Side-chain substitutions in a minibinder against a Tepidibacillus acetyltransferase

The starting design was a 78-residue minibinder that sat against an acetyltransferase from Tepidibacillus, using two strands, the loop after them and part of a helix. All structures and effects on binding here are computed rather than measured, and the predictions may be mistaken.

The target sequence, possibly one domain of the protein: MQKLIYKLVTNQQELKDAFSIREVVFIDEQQVPKELEMDEYDNTATHFIVYDDKRPVATARMREYHDPSTVKIERVAVLKDERGKGIGKKLMTFIEQEALKMGFKTLRLNAQRHAETFYKDLGYMTISEAFDEAGIEHVTMEKKS

The starting binder: RDRRLYRAVARWARENSGRFEVLEADERNHVFAFRLNDGNLLKVVIRGGKLYRRAADPYPEALRIMREIRAAFDRAAQ

Structure prediction before any mutation:
């Protein structure tokens, strides 16, 4: 059995792989307009990728948010055929460890309403009312270290 | 019809022009991009009779603007 590799994106091929996962999950599956999915923050964010051998299976990004101690985690996606295997939890754990290494103390994200419990189980707390974003209901969630 | 819905949001945007800068108003693709006064970016797409909105930072003023855009859209969709 092959071991999954969780890593920072460090080259253009890995970035292309991250974007291809976002296209499949957000644009194709969730029907998010591409004009909303890709944005200027993709050029400056820290990107994450998960490989099963050579196959990219999950991605996320994070960026500085409001102040230098807070990071926003965004675009968390796991390929449909790889869900239910704990990949999302392990990816989030990896991102949080990297954020702490970089000096961030507060982690923010906007969770799709159906994923709220997943993030609560990871120690995030809901801090907003529900709002519509890209056609899907979300809540803002936060975890302090 | 997406064009009618687009025009309703465009009218709302003109009536509220002091709250943001319009970076894009694409009548062909029914897309708006607004720069809010705090520098926040808000994008709006109308497609298939549906309204899609995303703010780079969904804090209170952005959320208020998003709700107002929804209301203008909904009135035109009735």
């Amino acid at each position: 059995m092959q071991k999954l590799i969780y890593k920072l994106v460090t080259n253009q091929q890995e970035l292309k792989d991250a974007f291809s996962i976002r296209e499949v999950v957000f644009i194709d599956e969730q029907q998010v307009p591409k004009e909303l999915e890709m944005d200027e923050y993709d050029n400056t964010a820290t990107h994450f990728i998960v490989y099963d051998d050579k196959r990219p299976v999950a991605t996320a990004r994070m960026r500085e948010y409001h102040d230098p101690s807070t990071v926003k985690i965004e675009r968390v996606a796991v390929l449909k055929d790889e869900r239910g295997k704990g990949i999302g939890k392990k990816l989030m754990t990896f991102i949080e460890q990297e954020a702490l290494k970089m000096g961030f103390k507060t982690l923010r994200l906007n969770a799709q309403r159906h994923a709220e419990t997943f993030y609560k189980d990871l120690g995030y707390m809901t801090i907003s009312e529900a709002f519509d974003e890209a056609g899907i209901e979300h809540v803002t969630m936060e975890k302090k270290s | 019809r997406d064009r009618r819905l687009y025009r309703a949001v465009a009218r709302w945007a003109r009536e509220n022009s002091g709250r943001f800068e319009v970076l894009e108003a694409d009548e062909r693709n029914h897309v708006f991009a607004f720069r809010l006064n705090d520098g926040n970016l808000l994008k709006v797409v109308i497609r298939g009779g549906k309204l899609y909105r995303r703010a780079a930072d969904p804090y209170p003023e952005a959320l208020r603007i998003m709700r107002e855009i929804r209301a203008a859209f909904d009135r035109a969709a009735q």

On the binder's third strand, K43, V45 and R47 faced the target's P33, E35 and L36. On the fourth, Y52 lay against target P33, A134 and G135, R53 paired its backbone with target A134, and R54 reached the acidic target residues E37 and E133. The binder loop from A56 to Y59 ran past target Y41, R63, K72, Y65, H66 and F131, and the binder's L63 also touched F131. Every substitution below was made in the binder, on the best design up to that point, which I call the template.

The first variant, A56D, left predicted affinity about where it was. The loop alanine had rested on target Y41, with backbone hydrogen bonds to target R63 and K72. Aspartate added a hydrogen bond to Y41, but lost the one to R63 and brought negative charge near target D39. These effects may have cancelled, and the template stayed as it was.

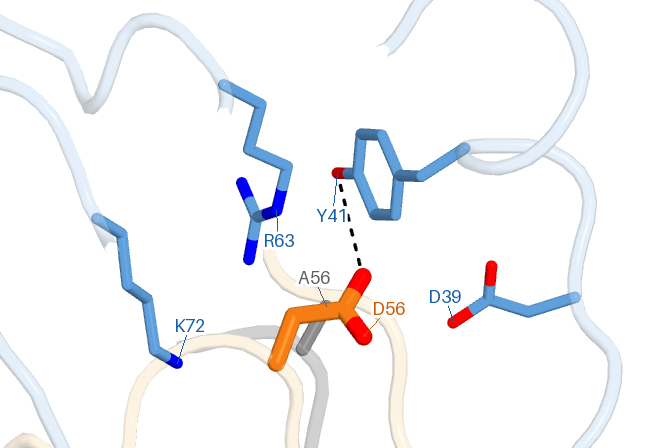
A56D with target D39, Y41, R63 and K72; in the close-ups the old side chain is gray, the new one orange and the target's residues blue. The close-ups each come from a single predicted structure, whose polar contacts are dashed; some don't hold up in repeat predictions, and the text doesn't count them.

With K43S and A56F together, predicted affinity fell. The binder's lysine had covered target L36 and hydrogen-bonded to the backbone of target E35, whereas the short serine only grazed L36. Phenylalanine spread over target D39, E40 and Y41, and binder A55 gained a backbone hydrogen bond to target E133. Either the shortened side chain or a ring among carboxylates could have been the cost. Neither was kept.

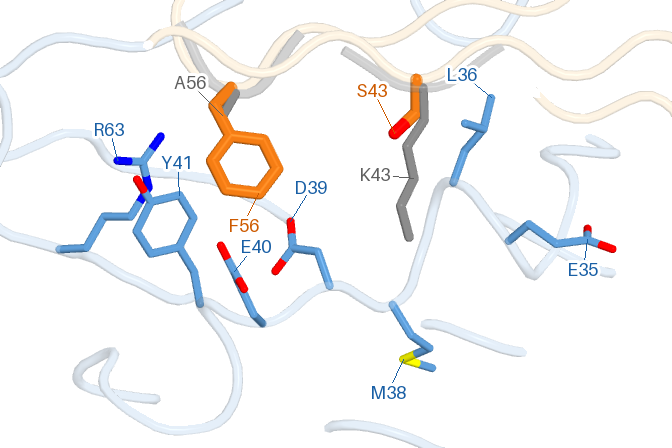
A56F and K43S with target E35, L36, D39, E40 and Y41.

Y52F made no real difference to predicted binding. Without its hydroxyl, this fourth-strand ring still lay on target P33 but no longer reached A134 or G135. That suggested the tyrosine's contact with those loop residues was worth little. The template kept Y52.

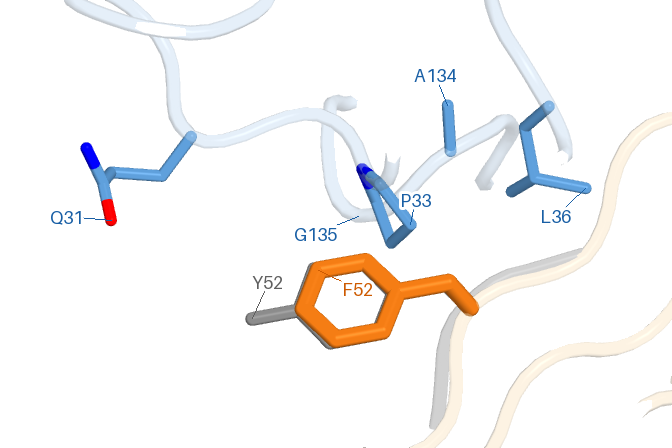
Y52F with target P33, A134 and G135.

P58M raised predicted affinity and became the new template. Both the loop proline and the methionine packed against target F131, while binder L63 lost touch with that ring, so the contacts alone did not explain the gain. A flexible, nonpolar methionine may fit an aromatic face better, or removing proline may have let the loop relax.

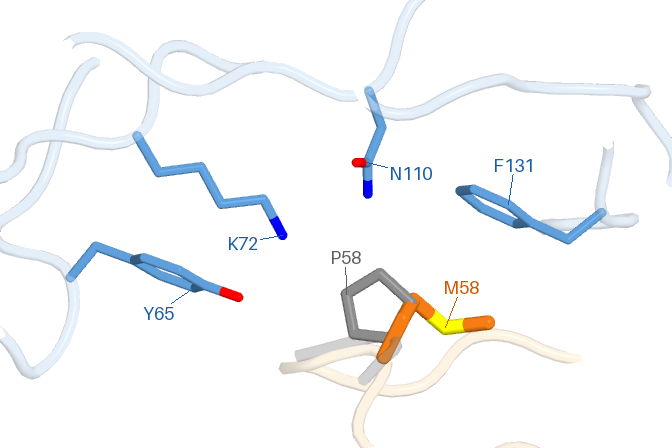
P58M with target Y65, K72, N110 and F131.

Next door in the loop, D57Y was expected to hurt. In this template the aspartate formed a salt bridge with target R63 and lay against target Y65. Tyrosine packed on Y65 and H66 but could not make the salt bridge. The binder's backbone bonding shifted too, with M58 gaining a hydrogen bond to target Y65 and A56 losing its bond to target K72. The ring apparently made a poor replacement for a small charged group, and D57 stayed.

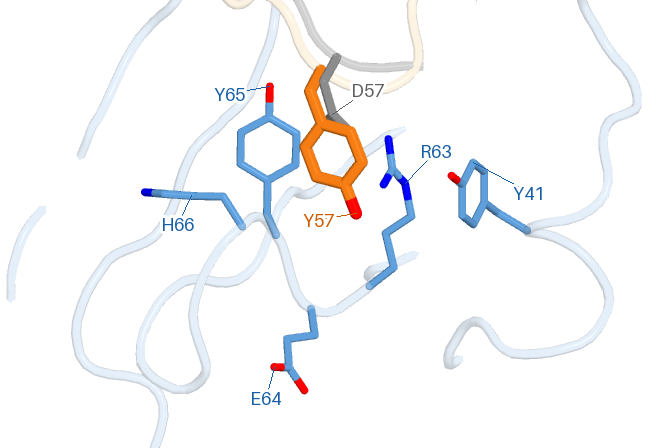
D57Y with target R63, Y65 and H66.

Predicted affinity rose with Y59D, which was carried forward. The loop tyrosine had leaned on target H66, and the aspartate made no lasting contact with the target at all. Its neighbours rearranged, however. Binder D57 traded its salt bridge with target R63 for a hydrogen bond to Y65 and contact with H66, and binder M58 reached target E133. Removing the ring may have let the rest of the loop settle more favorably.

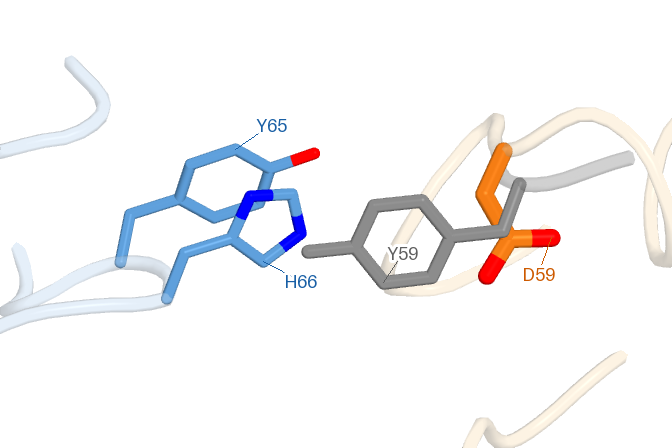
Y59D with target Y65 and H66.

The pair R47I and M58R lowered predicted affinity sharply and was discarded. Isoleucine on the third strand touched target P33 but gave up the arginine's salt bridge with target E35. Arginine at 58 stayed on target F131 and lost E133. Elsewhere, binder V45 came off target P33, and binder R54 lost its salt bridge with target E133. Weakening both ends of the interface could account for the size of the drop, though the blame could not be divided.

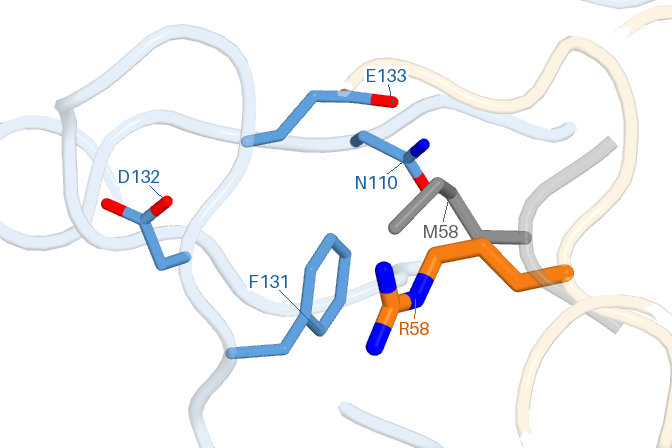
M58R with target N110, F131, D132 and E133.

A56N with L63M was predicted to be roughly neutral. Asparagine stayed against target Y41 and hydrogen-bonded to target E40, but the backbone bond to target K72 disappeared. On the binder's second helix, L63 was by now back on target F131, and methionine made the same contact. Binder M58 slipped off target E133. It looked like an even exchange, and the template was unchanged.

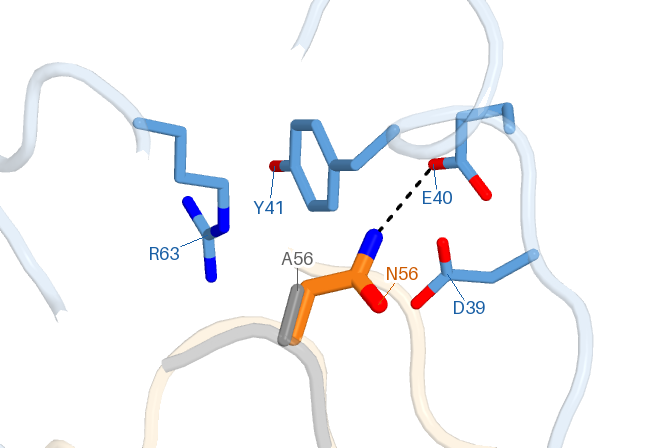
A56N with target D39, E40, Y41 and R63.

Combining R53M with A56D was expected to help, and both entered the template. Methionine gave up the salt bridge with target D132 while preserving the backbone pairing with target A134. Aspartate hydrogen-bonded to target Y41 and this time held the backbone bonds to both R63 and K72, despite the nearby negative charges of target D39 and E40. Binder K43 lost its hydrogen bond to the target's E35 backbone. A56D alone had been neutral, which might point to R53M, but that was on an earlier template, so the credit remained with the pair.

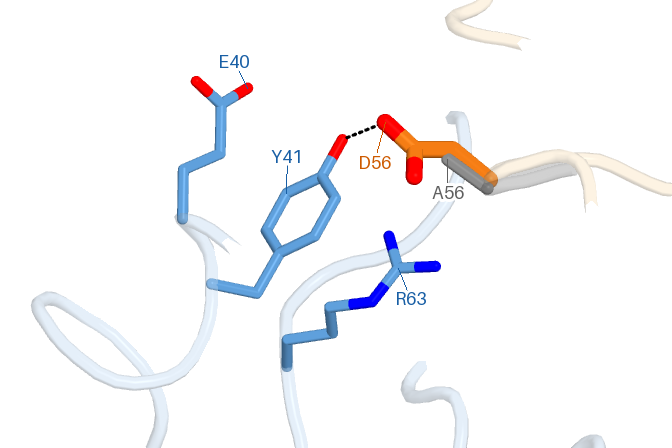
A56D with target E40, Y41 and R63.

Predicted affinity held about level with R35E. This second-strand position had no consistent contact with the target as either arginine or glutamate, which probably explained why a full charge reversal mattered so little. It was not adopted.

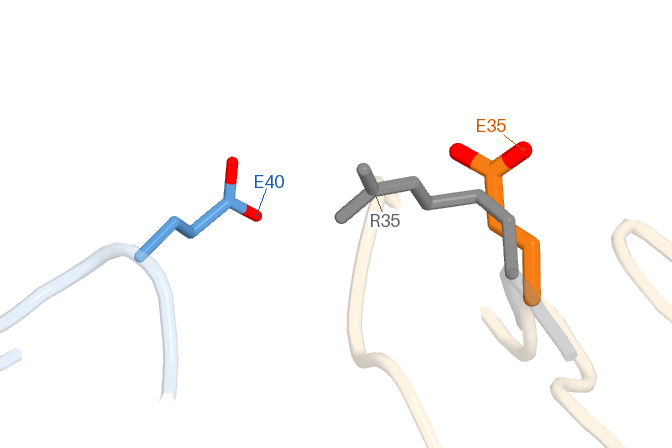
R35E with target E40.

V44I together with D57L brought predicted affinity down. Neither valine nor isoleucine at 44 engaged the target steadily. The aspartate at 57 had been hydrogen-bonding to target Y65 and H66, while leucine could only rest against Y65. Binder D56 moved away from the like charge of target D39, but any relief was evidently not enough. The lost hydrogen bonds were the more visible explanation, although V44I could have contributed. Both were dropped.

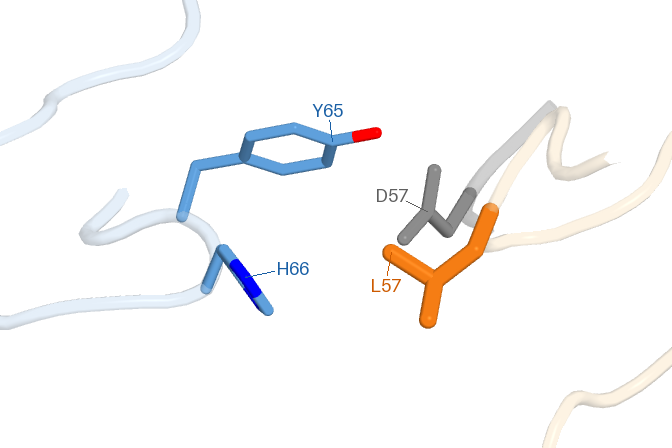
D57L with target Y65 and H66.

The variant carrying R47Y and R70H was predicted to bind more weakly. In this template R47 only brushed target P33 and E35, but R70, on the second helix, formed a salt bridge with target D132, the former partner of binder R53. Neither replacement held a contact with the target. Losing that bridge was a plausible cause, though it was never tested separately, and both arginines were retained.

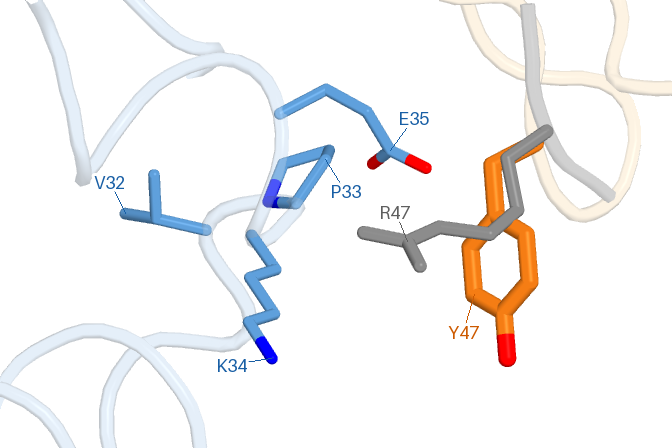
R47Y with target V32, P33, K34 and E35.

Y52F, tried again on the updated template, left predicted binding essentially unchanged. The ring remained on target P33 and lost the tyrosine's contact with G135. Once more the hydroxyl seemed dispensable, and the template was left alone.

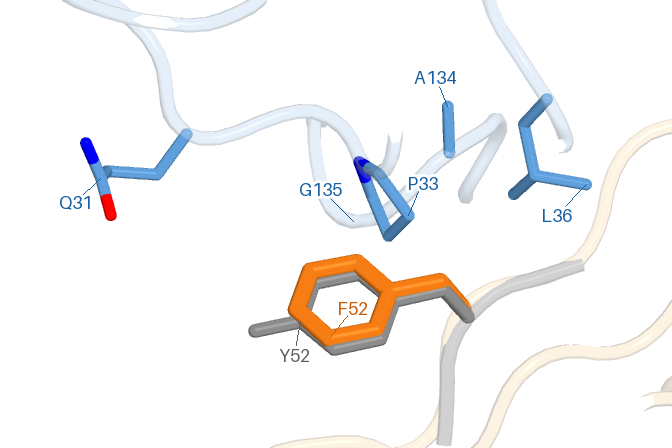
Y52F with target Q31, P33, L36 and G135.

R35D plus K43D caused a large fall in predicted affinity and was set aside. Position 35 still made no steady contact, aspartate at 43 touched target L36 as lysine had, and binder V45 even gained a contact with target E35. The packing therefore offered no explanation, but charge might. Two positive residues had become negative, one of them beside a target stretch that includes E35, E37 and D39. Since R35E had been tolerated, K43D was the likelier culprit, though it was not isolated.

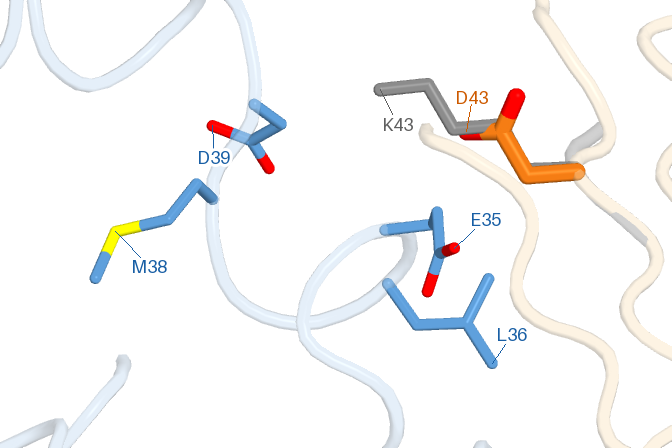
K43D with target E35, L36, M38 and D39.

D57Q on its own reduced predicted affinity. Glutamine still lay against target Y65 and H66 and hydrogen-bonded to H66, but the bond to Y65 was gone. Taken with the tyrosine and leucine variants, this suggested that the site preferred a short, negatively charged hydrogen-bond acceptor, and that polarity alone was insufficient. The template retained aspartate.

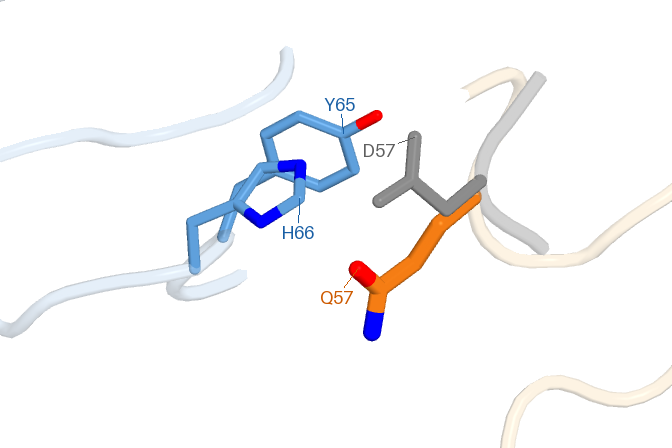
D57Q with target Y65 and H66.

With L23E and Y52K, predicted affinity went up, and the pair joined the template. Position 23, on the first strand, had no stable target contact before or after. Lysine at 52 kept the tyrosine's contacts with target P33 and G135, added A134, and hydrogen-bonded to the backbone of target Q31. Its hydrocarbon stem could plausibly do the ring's packing while its amine reached a backbone carbonyl. That made Y52K the easier one to rationalize, but an indirect effect of L23E could not be excluded.

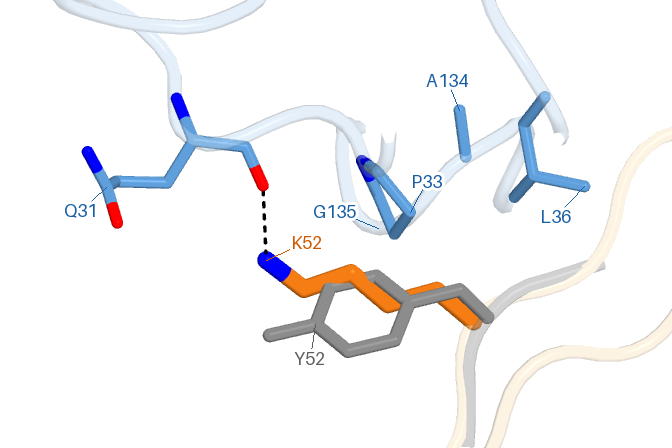
Y52K with target Q31, P33, A134 and G135.

R54D with D56E was expected to hurt badly. The fourth-strand arginine had formed salt bridges with target E37 and E133 and a hydrogen bond to the backbone of target L36, despite lying near target R75. Aspartate lost all of these bonds and put like charge next to E133. Glutamate at 56 kept its backbone bonds and was no longer close in charge to target D39 and E40, but it lost the hydrogen bond to Y41. Reversing the charge at 54 seemed the main problem, although the substitutions were only tested together. Neither went forward.

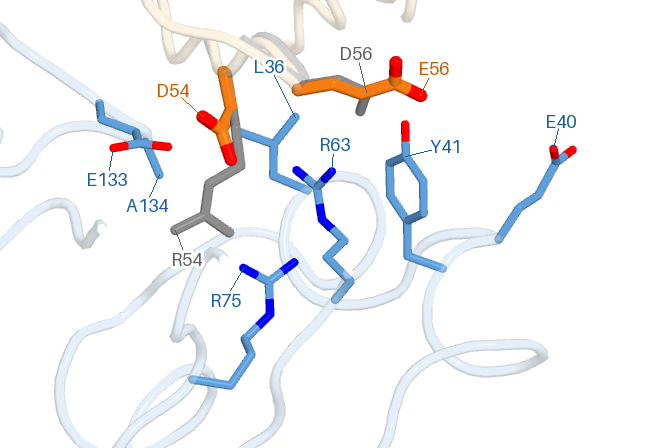
R54D and D56E with target L36, E40, Y41, R75 and E133.

Predicted affinity fell steeply with V45M and M58Y, and the template stood. The third-strand valine had touched both target P33 and L36, whereas methionine touched only P33. Tyrosine at 58 kept target F131 and E133 and added a hydrogen bond to the latter. Yet binder R54 came off target L36, and binder D56 lost its backbone bond to target R63. One or both of the larger side chains may have pushed the binder out of its close fit.

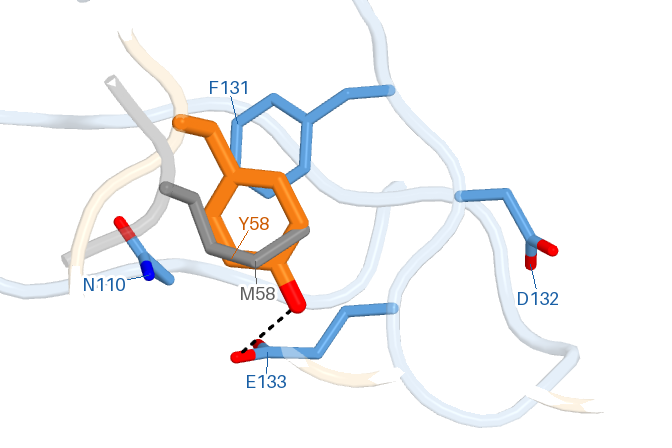
M58Y with target N110, F131, D132 and E133.

V44Y lowered predicted affinity and was not kept. Valine and tyrosine alike made only glancing contact with target L36, so the interface gave no clear reason. The binder's own strand may simply have accommodated valine better.

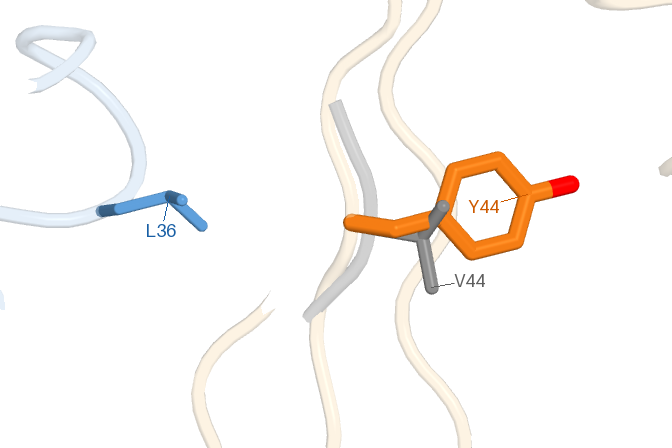
V44Y with target L36.

The best design overall was the template reached with L23E and Y52K, which also carried P58M, Y59D, R53M and A56D. Its predicted binding was far better than that of the starting design, and its interface was modelled with confidence.

The final binder: RDRRLYRAVARWARENSGRFEVEEADERNHVFAFRLNDGNLLKVVIRGGKLKMRADDMDPEALRIMREIRAAFDRAAQ

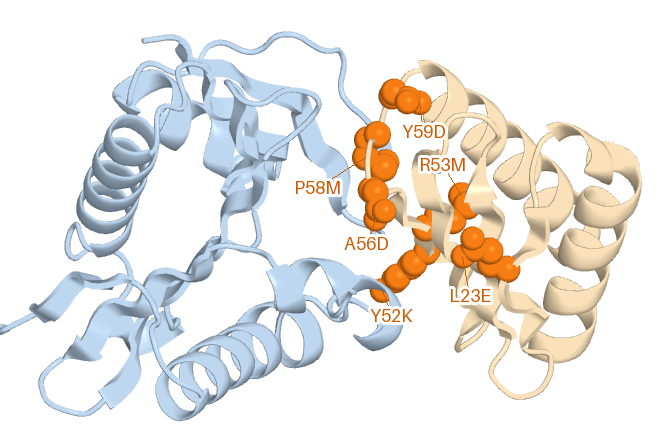
The whole final complex, with the target in pale blue, the binder in pale orange and the side chains that differ from the start as orange spheres.

For this target, the predictions favored positive binder side chains facing its acidic residues: R54 at target E37 and E133, R47 at E35, and R70 at D132. They also favored keeping binder K43, and lysine at 52 to cross target P33 and reach the Q31 backbone. The nonpolar contacts came from a compact V45 on target P33 and L36, and from M58 and L63 on target F131. Much of this rested on paired substitutions, so the individual contributions remained uncertain.

In the binder loop, the clearest predicted preferences were aspartate at 57, bonded to target Y65 and H66, methionine over proline at 58, and aspartate over tyrosine at 59. A small residue at 56 suited target Y41, with its backbone bonded to target R63 and K72, while position 53 paired with target A134 through its backbone and did not need arginine. The predictions argued against acids at binder positions 43 and 54, against replacing D57, and against variants with bulkier residues at 44, 45 or 58. An added contact was of little predicted value when the surrounding fit suffered.